Improving a Nanobody Against a DUF86 Domain Protein, One Mutant at a Time

The target is a DUF86 domain-containing protein from Anaerolineae. The binder is a nanobody, numbered sequentially along the chain shown.

Target sequence: MRSEAQYLIDMVEAADAVARFLDGIERDAFLQDELRQSAVIQKIGVIGEAAGKISPELRGRYPDVSWSKIVGMRNLLVHGYFSIKETIVWTTATQSVPQLRTRISKILVQEFGIKL

Starting design: QVKLQQSGGGLVQPGGSLRLSCAASESISGIYIMGWYRQAPGNQRELVATILSAGDTSYADSVKGRFTISRDNAKNTVYLQMNNLEPGDTAVYYCNLLRVWFLFDLAEYWGQGTQVTVSS

This is the structural model for those sequences.
């Protein structure tokens, strides 16, 4: 049985994987790289899946995190904003995911005393 | 709710220039993507150019080197400078704002559309 701490760790590790996948990659190259796009989207999905497993009680203590939007991002990419999907993925991966990583790391320290 | 007010279209001869403007009703802060789309009769709407909150720009292949997207933050306005216009550029042009609020909260807004006609 996986703990809440481990689900938060899973989010941080997936965010770190996104950062590694994009290390040294310029935006124009990313927009032409279907394989890398798929890998980044997969990690965004991992983040959403782990976020969905966090208890309503813990999520309620951190309402500044848009938990439901994080859970739904993979599906939103499939069903909305289709014409600029790659740009949305780039913006999410380079700006939103690092901010989420920072916030989740602070939650880990505050709730479980875990420093990553 | 953000409103996008477009201006600057019209009729122009091939080789001519136009500048389209898209003014937001309020200051746009945070993470966002602004862009220009166009739709010719009988065609699907297509992306023309984007500008990210970080300043990065991108362009459709059909307009690279001829069109420039830019931003004036003091006026909450995004511009599309269109040079060396061709009859194939004839379309209704739409401004778009996609706000990427903190932690994946997306909101999308569209301008009213501006006709650009390149005489042929």
């Amino acid at each position: 049985m996986r703990s809440e701490a481990q689900y938060l760790i899973d989010m941080v590790e997936a965010a770190d994987a996104v950062a590694r996948f994009l290390d040294g990659i310029e935006r124009d190259a990313f927009l032409q790289d279907e394989l890398r796009q798929s890998a980044v989207i997969q990690k965004i999905g991992v983040i959403g899946e782990a976020a969905g497993k966090i208890s309503p009680e813990l999520r309620g203590r951190y309402p500044d995190v848009s938990w439901s939007k994080i859970v739904g991002m993979r599906n939103l990419l499939v069903h909305g904003y289709f014409s600029i999907k790659e740009t949305i993925v780039w913006t999410t991966a380079t700006q939103s995911v690092p901010q989420l990583r920072t916030r989740i790391s602070k939650i880990l320290v505050q709730e479980f005393g875990i420093k990553l | 709710q953000v409103k996008l007010q477009q201006s600057g279209g019209g009729l122009v001869q091939p080789g001519g220039s136009l500048r389209l403007s898209c003014a937001a009703s309020e200051s746009i802060s945070g993470i966002y993507i602004m862009g220009w789309y166009r739709q010719a009769p009988g065609n699907q709407r297509e992306l023309v150019a984007t500008i990210l909150s970080a300043g990065d720009t991108s362009y459709a292949d059909s307009v690279k080197g001829r069109f420039t997207i830019s931003r004036d933050n003091a006026k909450n306005t995004v511009y599309l400078q269109m040079n060396n216009l061709e009859p194939g550029d004839t379309a209704v042009y739409y401004c778009n704002l996609l706000r990427v609020w903190f932690l994946f909260d997306l909101a999308e807004y569209w301008g009213q559309g501006t006709q650009v006609t390149v005489s042929s």

The structures and binding changes described here were all computed by a structure prediction model judging each variant's interface; nothing was measured.

In the starting model, the third binding loop (CDR3) did most of the work. Its F104 packed on a mostly greasy patch of the target that included I70, M73, V97 and L100, while D105 formed a salt bridge with the target's K69. L98 and L106 reached the target's Y81. From the first loop, I31 packed on Q95 and I33 on T87, I88 and T91. In the second loop, D56 formed a salt bridge with the target's R27. Each mutant below was built on the working design, meaning the best design up to that point.

1. The first mutant carried two changes, L to W at position 98 and D to V at position 105, and it was predicted to bind better than the start. W98 kept L98's contact with the target's Y81 and exchanged I88 for I84. V105 gave up the salt bridge with K69 and packed on Y81 instead. The binder also shifted its pose, so neither change can be credited alone, though the added greasy surface probably suited this side of the target. Both changes were carried forward.

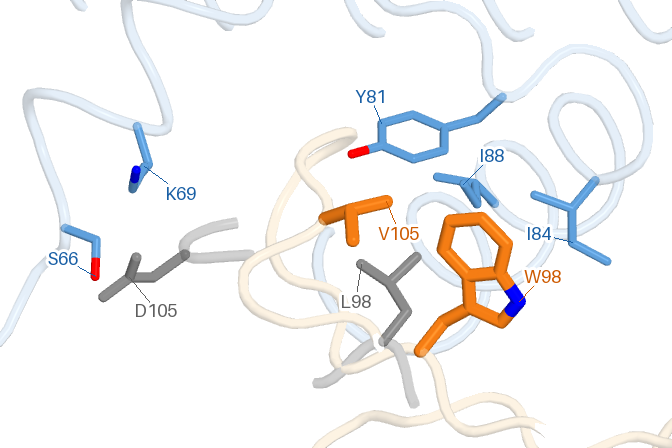
Close-up of L to W at position 98 and D to V at position 105, with old side chains in gray, new ones in orange and the target's S66, K69, Y81, I84 and I88 in blue. Throughout, dashed lines are the polar contacts of just the one model drawn; some don't hold up in repeat predictions, and the text doesn't count them.

2. Next came F to I at position 104 with E to D at position 108, and this mutant ranked lower than the working design. I104 still packed on the target's K69 but met M73 where F104 had met G72. Position 108 had no steady target contact either way. Nearby, W101 lost a hydrogen bond to the target's S66, yet F102 gained contacts, so the contacts do not clearly explain the drop. Neither change was kept.

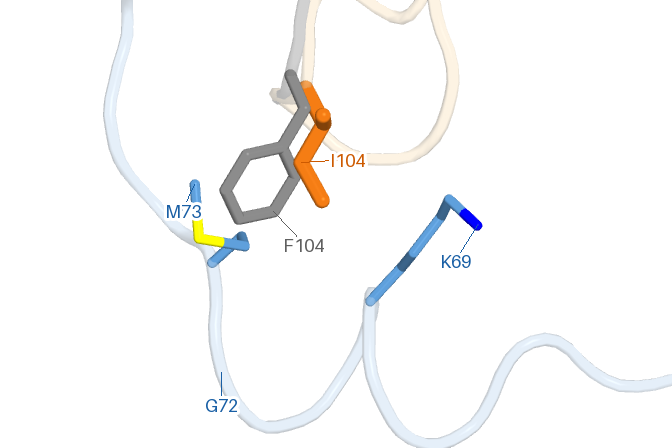
Close-up of F to I at position 104, with the target's K69, G72 and M73.

3. W to K at position 98 was paired with F to V at position 102. The pair was expected to reduce affinity severely, and the model gave no trustworthy placement for either new side chain. In the working design, W98 packed on the target's Y81 and I84, while F102 covered I70, M73, S96 and L100. A charged lysine probably fits poorly beside such greasy neighbors, but the two effects cannot be separated. The working design stood.

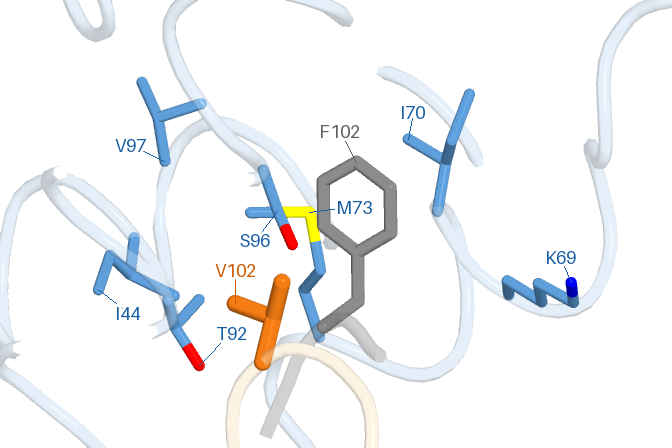
Close-up of F to V at position 102, with the target's I44, K69, I70, M73, T92, S96 and V97.

4. With T to H at position 57 and L to F at position 103, the mutant came out behind in the prediction. H57 made only slight contact with the target's R27 and D28, little more than T57 had managed. F103 still packed on I44, V89 and T92 but lost M73 and its backbone hydrogen bond to T92. F102 gained backbone hydrogen bonds to T92 and S96, so the contacts pull in both directions and leave the result unexplained. Both changes were dropped.

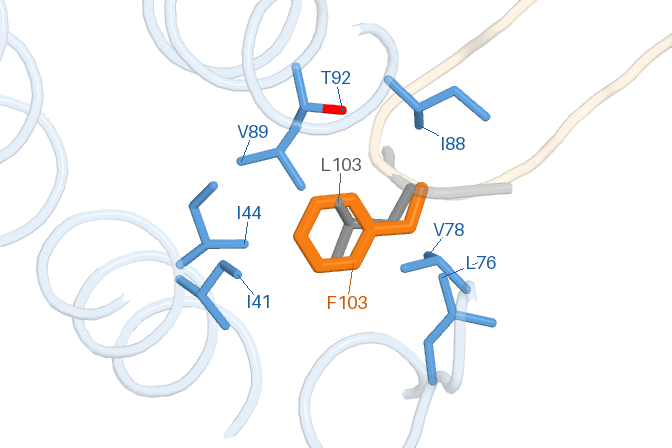
Close-up of L to F at position 103, with the target's I41, I44, L76, V78, I88, V89 and T92.

5. S to N at position 53 and F to K at position 104 made a mutant that was predicted to boost binding. N53 kept the hydrogen bond to the target's Q95 that S53 had made. K104 still packed on K69, a surprising neighbor given that both are positively charged. F102's backbone gained hydrogen bonds to T92 and S96, while L103's backbone lost one to T92. These contacts do not say which change helped. Both joined the working design.

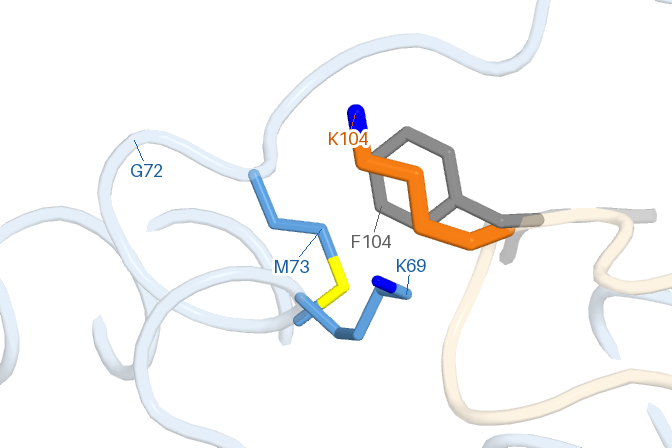
Close-up of F to K at position 104, with the target's K69, G72 and M73.

6. The changes I to S at position 31 and F to N at position 102 were predicted to diminish binding greatly. I31 had packed on the target's Q95 and S96, and F102 on a patch running from I70 and M73 to V97 and L100. The model could not place either replacement reliably. Both swaps put a small polar side chain where a greasy one had been, which likely cost much of that packing. The working design was unchanged.

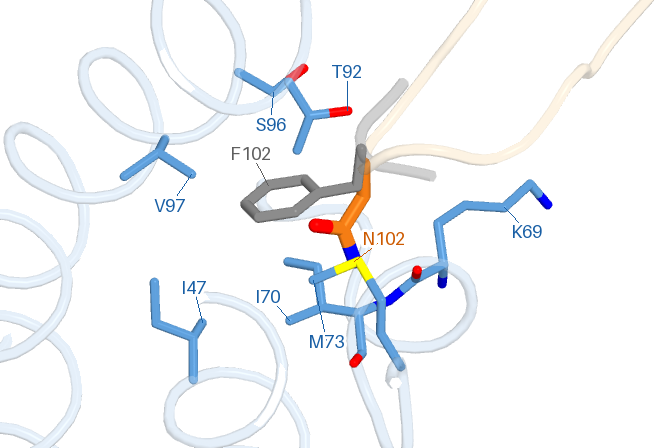
Close-up of F to N at position 102, the variant laid onto the earlier design's pose, with the target's I47, K69, I70, M73, T92, S96 and V97.

7. I to A at position 31 was tried with S to T at position 58, and the mutant ranked far lower. Before the changes, I31 packed on the target's Q95 and S96, and S58 hydrogen-bonded to D28; afterwards neither position had a dependable modelled contact. Alanine stays greasy but is much smaller than isoleucine, so lost packing is a plausible cause, though the threonine may have contributed. Neither change was kept.

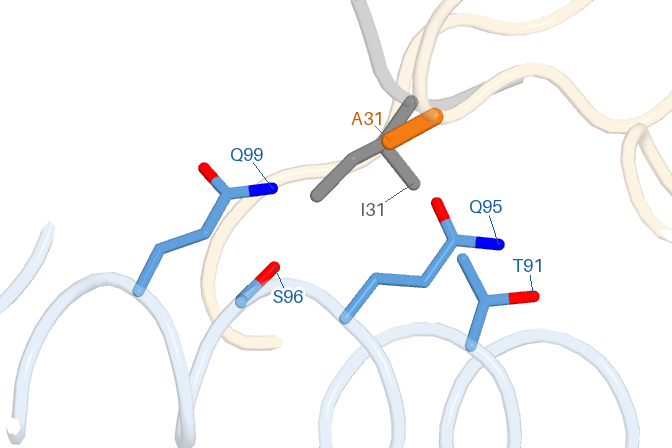
Close-up of I to A at position 31, with the target's T91, Q95, S96 and Q99.

8. L to P at position 52 and S to E at position 58 together were expected to weaken binding by a wide margin. L52's packing on the target's R27 and T91 shrank to a faint touch on T91 and Q95. E58 gained a salt bridge with R27 and a hydrogen bond to T87, but D56 lost its own salt bridge with R27. The new charge may simply have replaced an older partner. The working design stayed as it was.

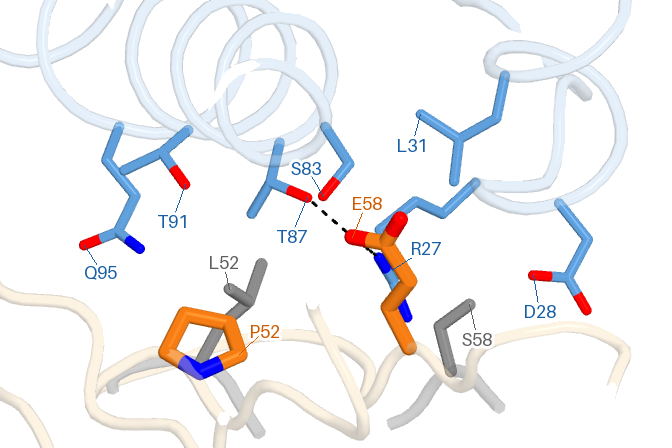
Close-up of S to E at position 58 and L to P at position 52, with the target's R27, D28, L31, S83, T87, T91 and Q95.

9. I to V at position 33 with F to L at position 102 left predicted binding about level. V33 kept only T87 of the four target residues I33 had touched. L102 held I70, M73 and S96, along with the backbone hydrogen bond to S96, but lost the one to T92. Leucine is still greasy and fairly large, which may be why the patch tolerated it. With no clear gain, neither change was adopted.

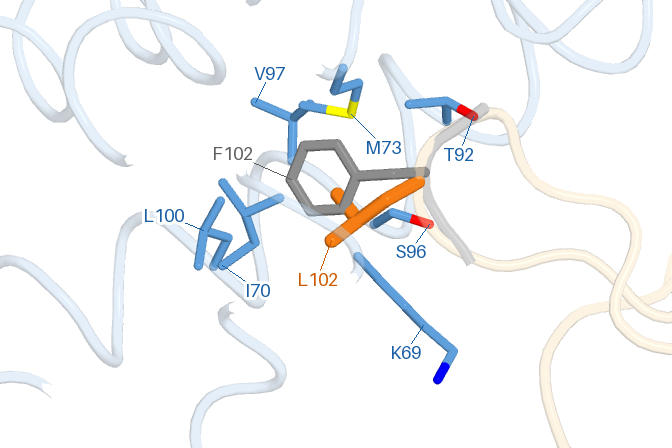
Close-up of F to L at position 102, with the target's K69, I70, M73, T92, S96, V97 and L100.

10. I to V at position 31 and S to R at position 58 gave a mutant that fell far behind in the prediction. V31 held the target's Q95 but lost S96. R58 packed on R27 and L31 and formed a salt bridge with D28, while D56 lost its salt bridge with R27. Bringing another positive charge close to R27 may have undone what the new pairing offered. Both changes were set aside.

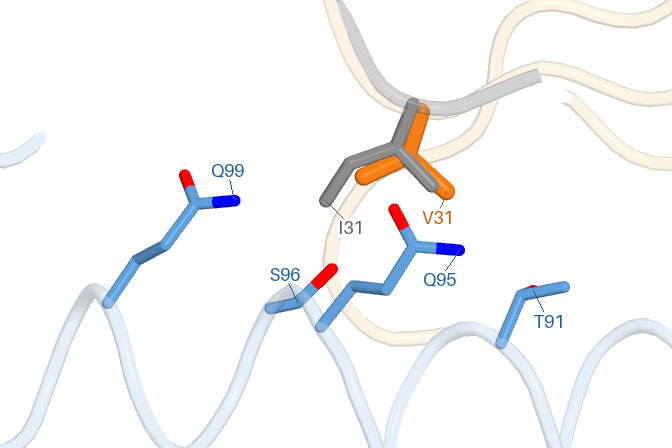
Close-up of I to V at position 31, with the target's T91, Q95, S96 and Q99.

11. I to V at position 31 returned, now beside F to V at position 102, and predicted affinity dropped sharply. Neither valine received a reliable position in the model, so the contacts of I31 with the target's Q95 and S96, and of F102 with its greasy patch, could not be counted on. Valine is smaller than either original residue, and the lost bulk probably mattered. The working design held.

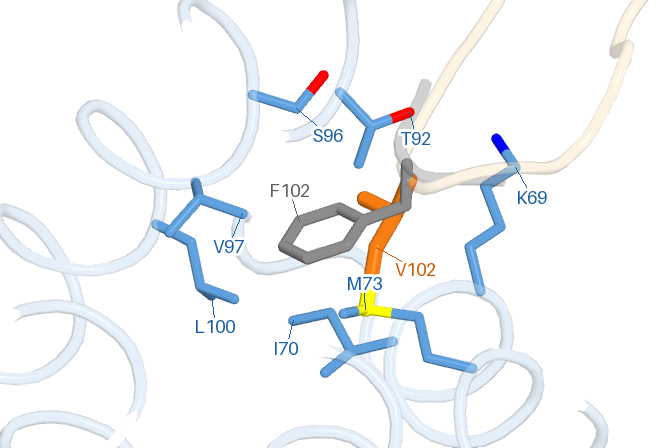
Close-up of F to V at position 102, with the target's K69, I70, M73, T92, S96, V97 and L100.

12. F to L at position 102 together with L to V at position 103 was predicted to bind about as well as the working design. L102 again kept I70, M73 and S96. V103 lost the target's I44 and V89 but held M73, L76 and T92, and its backbone gained a hydrogen bond to T92. Both positions stayed greasy, which fits the small effect. Neither change was carried forward.

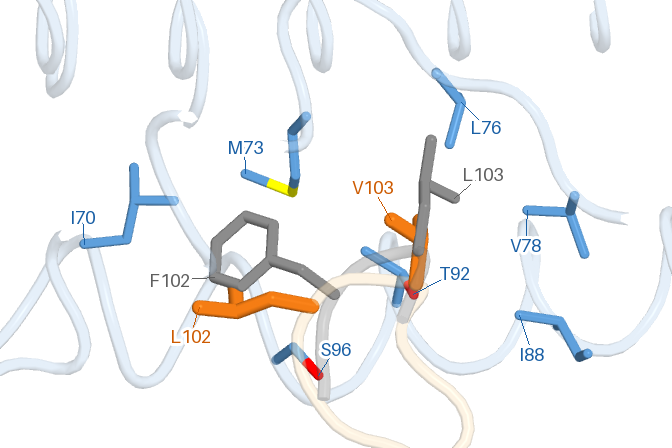
Close-up of F to L at position 102 and L to V at position 103, with the target's I70, M73, L76, V78, I88, T92 and S96.

13. L to M at position 52 and F to W at position 102 produced a mutant that ranked far below the working design. M52 kept the target's R27 and T91 and added W90. W102 covered the whole patch F102 had covered, but its backbone lost the hydrogen bond to S96, and neighboring W101 lost S96 and Q99. Tryptophan's extra bulk may have disturbed its surroundings. The changes were discarded.

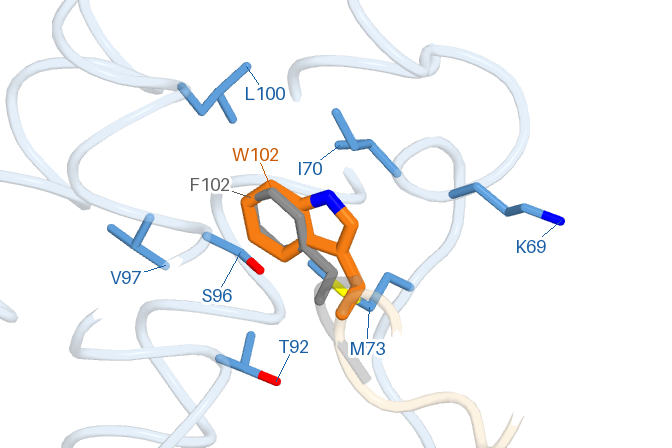
Close-up of F to W at position 102, with the target's K69, I70, M73, T92, S96, V97 and L100.

14. T to N at position 50 and L to F at position 103 made no real difference to predicted binding. N50 preserved the hydrogen bond to the target's R27, and F103 packed on the same five residues as L103: I44, M73, L76, V89 and T92. Such close replacement fits the flat result. It also suggests that F103 was not the sole cause of the loss in mutant 4, although the background had changed since. The working design was retained.

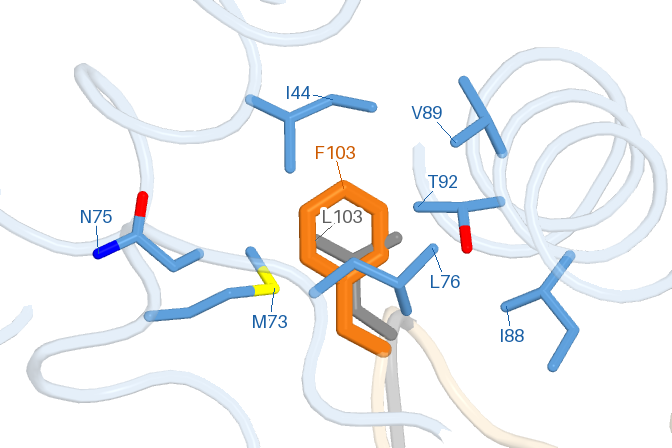
Close-up of L to F at position 103, with the target's I44, M73, N75, L76, I88, V89 and T92.

15. L to D at position 52 and V to A at position 105 were predicted to bind worse. D52 formed a salt bridge with the target's R27 and a hydrogen bond to Q95, but D56 lost its salt bridge with R27 and S58 its hydrogen bond to D28. A105 made only light contact, as V105 had. The new acid probably competed with D56 for the same arginine. Neither change was kept.

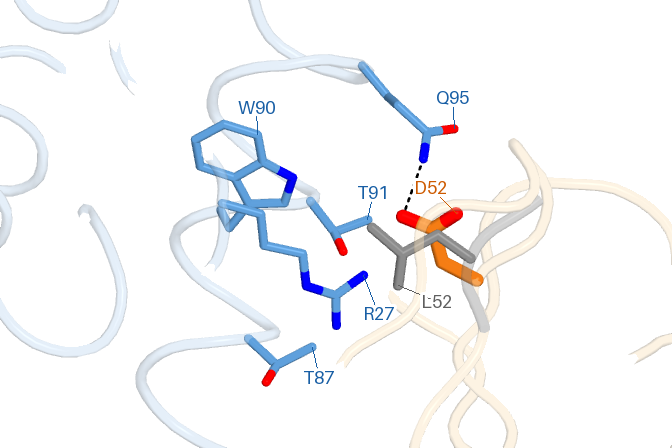
Close-up of L to D at position 52, with the target's R27, T87, W90, T91 and Q95.

16. W to I at position 98, joined by F to L at position 102, came out ahead in the prediction. I98 packed on the target's I88 in place of V78 and I84, and L47 picked up I84. L102 held I70, M73, S96 and L100. Since L102 had twice made little difference with other partners, I98 may have supplied much of the gain, but no mutant tested it alone. Both changes entered the working design.

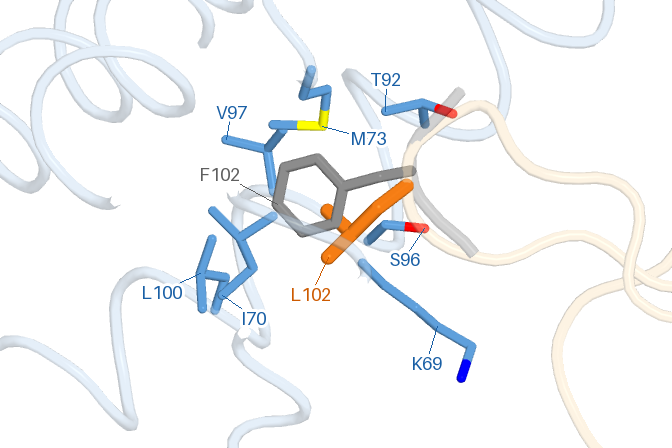
Close-up of F to L at position 102, with the target's K69, I70, M73, T92, S96, V97 and L100.

17. L to N at position 52 and A to G at position 107 gave predicted binding close to that of the working design. N52 exchanged packing on the target's R27 for a hydrogen bond to T91. Position 107 had no steady contact before or after. T50 and S58 lost hydrogen bonds while I33 and D56 gained packing, so gains and losses may have roughly balanced. The changes were not adopted.

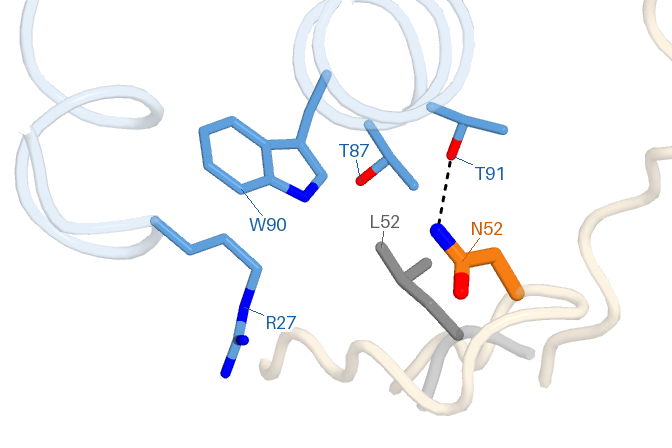
Close-up of L to N at position 52, with the target's R27, T87, W90 and T91.

The best design overall was therefore the one from mutant 16. It differed from the start by I98, L102, V105, N53 and K104, and was predicted to bind far better.

Final design: QVKLQQSGGGLVQPGGSLRLSCAASESISGIYIMGWYRQAPGNQRELVATILNAGDTSYADSVKGRFTISRDNAKNTVYLQMNNLEPGDTAVYYCNLIRVWLLKVLAEYWGQGTQVTVSS

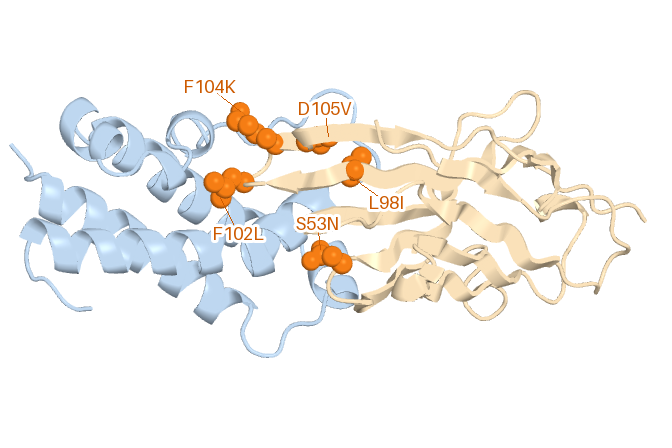
The whole final complex, with the target in pale blue, the binder in pale orange and the side chains that differ from the start as orange spheres.

What does this target want from a binder? The predictions favor a greasy CDR3 core. Position 102 needs a greasy side chain of middling size: leucine and phenylalanine served, while valine, asparagine and tryptophan appeared only in mutants that fell far behind. Position 103 seems more forgiving, since leucine, valine and phenylalanine could all hold its pocket. At position 98, isoleucine and tryptophan featured in gains, and lysine in a steep loss.

Position 31 appears to want isoleucine; every mutant with serine, alanine or valine there dropped sharply, though always alongside another change. Around the target's R27 and D28, the predictions favor keeping D56 and S58. All three mutants whose models lost the D56 salt bridge ranked lower, so adding charges at positions 52 or 58 looks risky. Position 52 tolerated asparagine, but not clearly proline, methionine or aspartate.

Lysine at 104, asparagine at 53 and valine at 105 belong to the best design, but each arrived with a partner, so their separate worth remains open.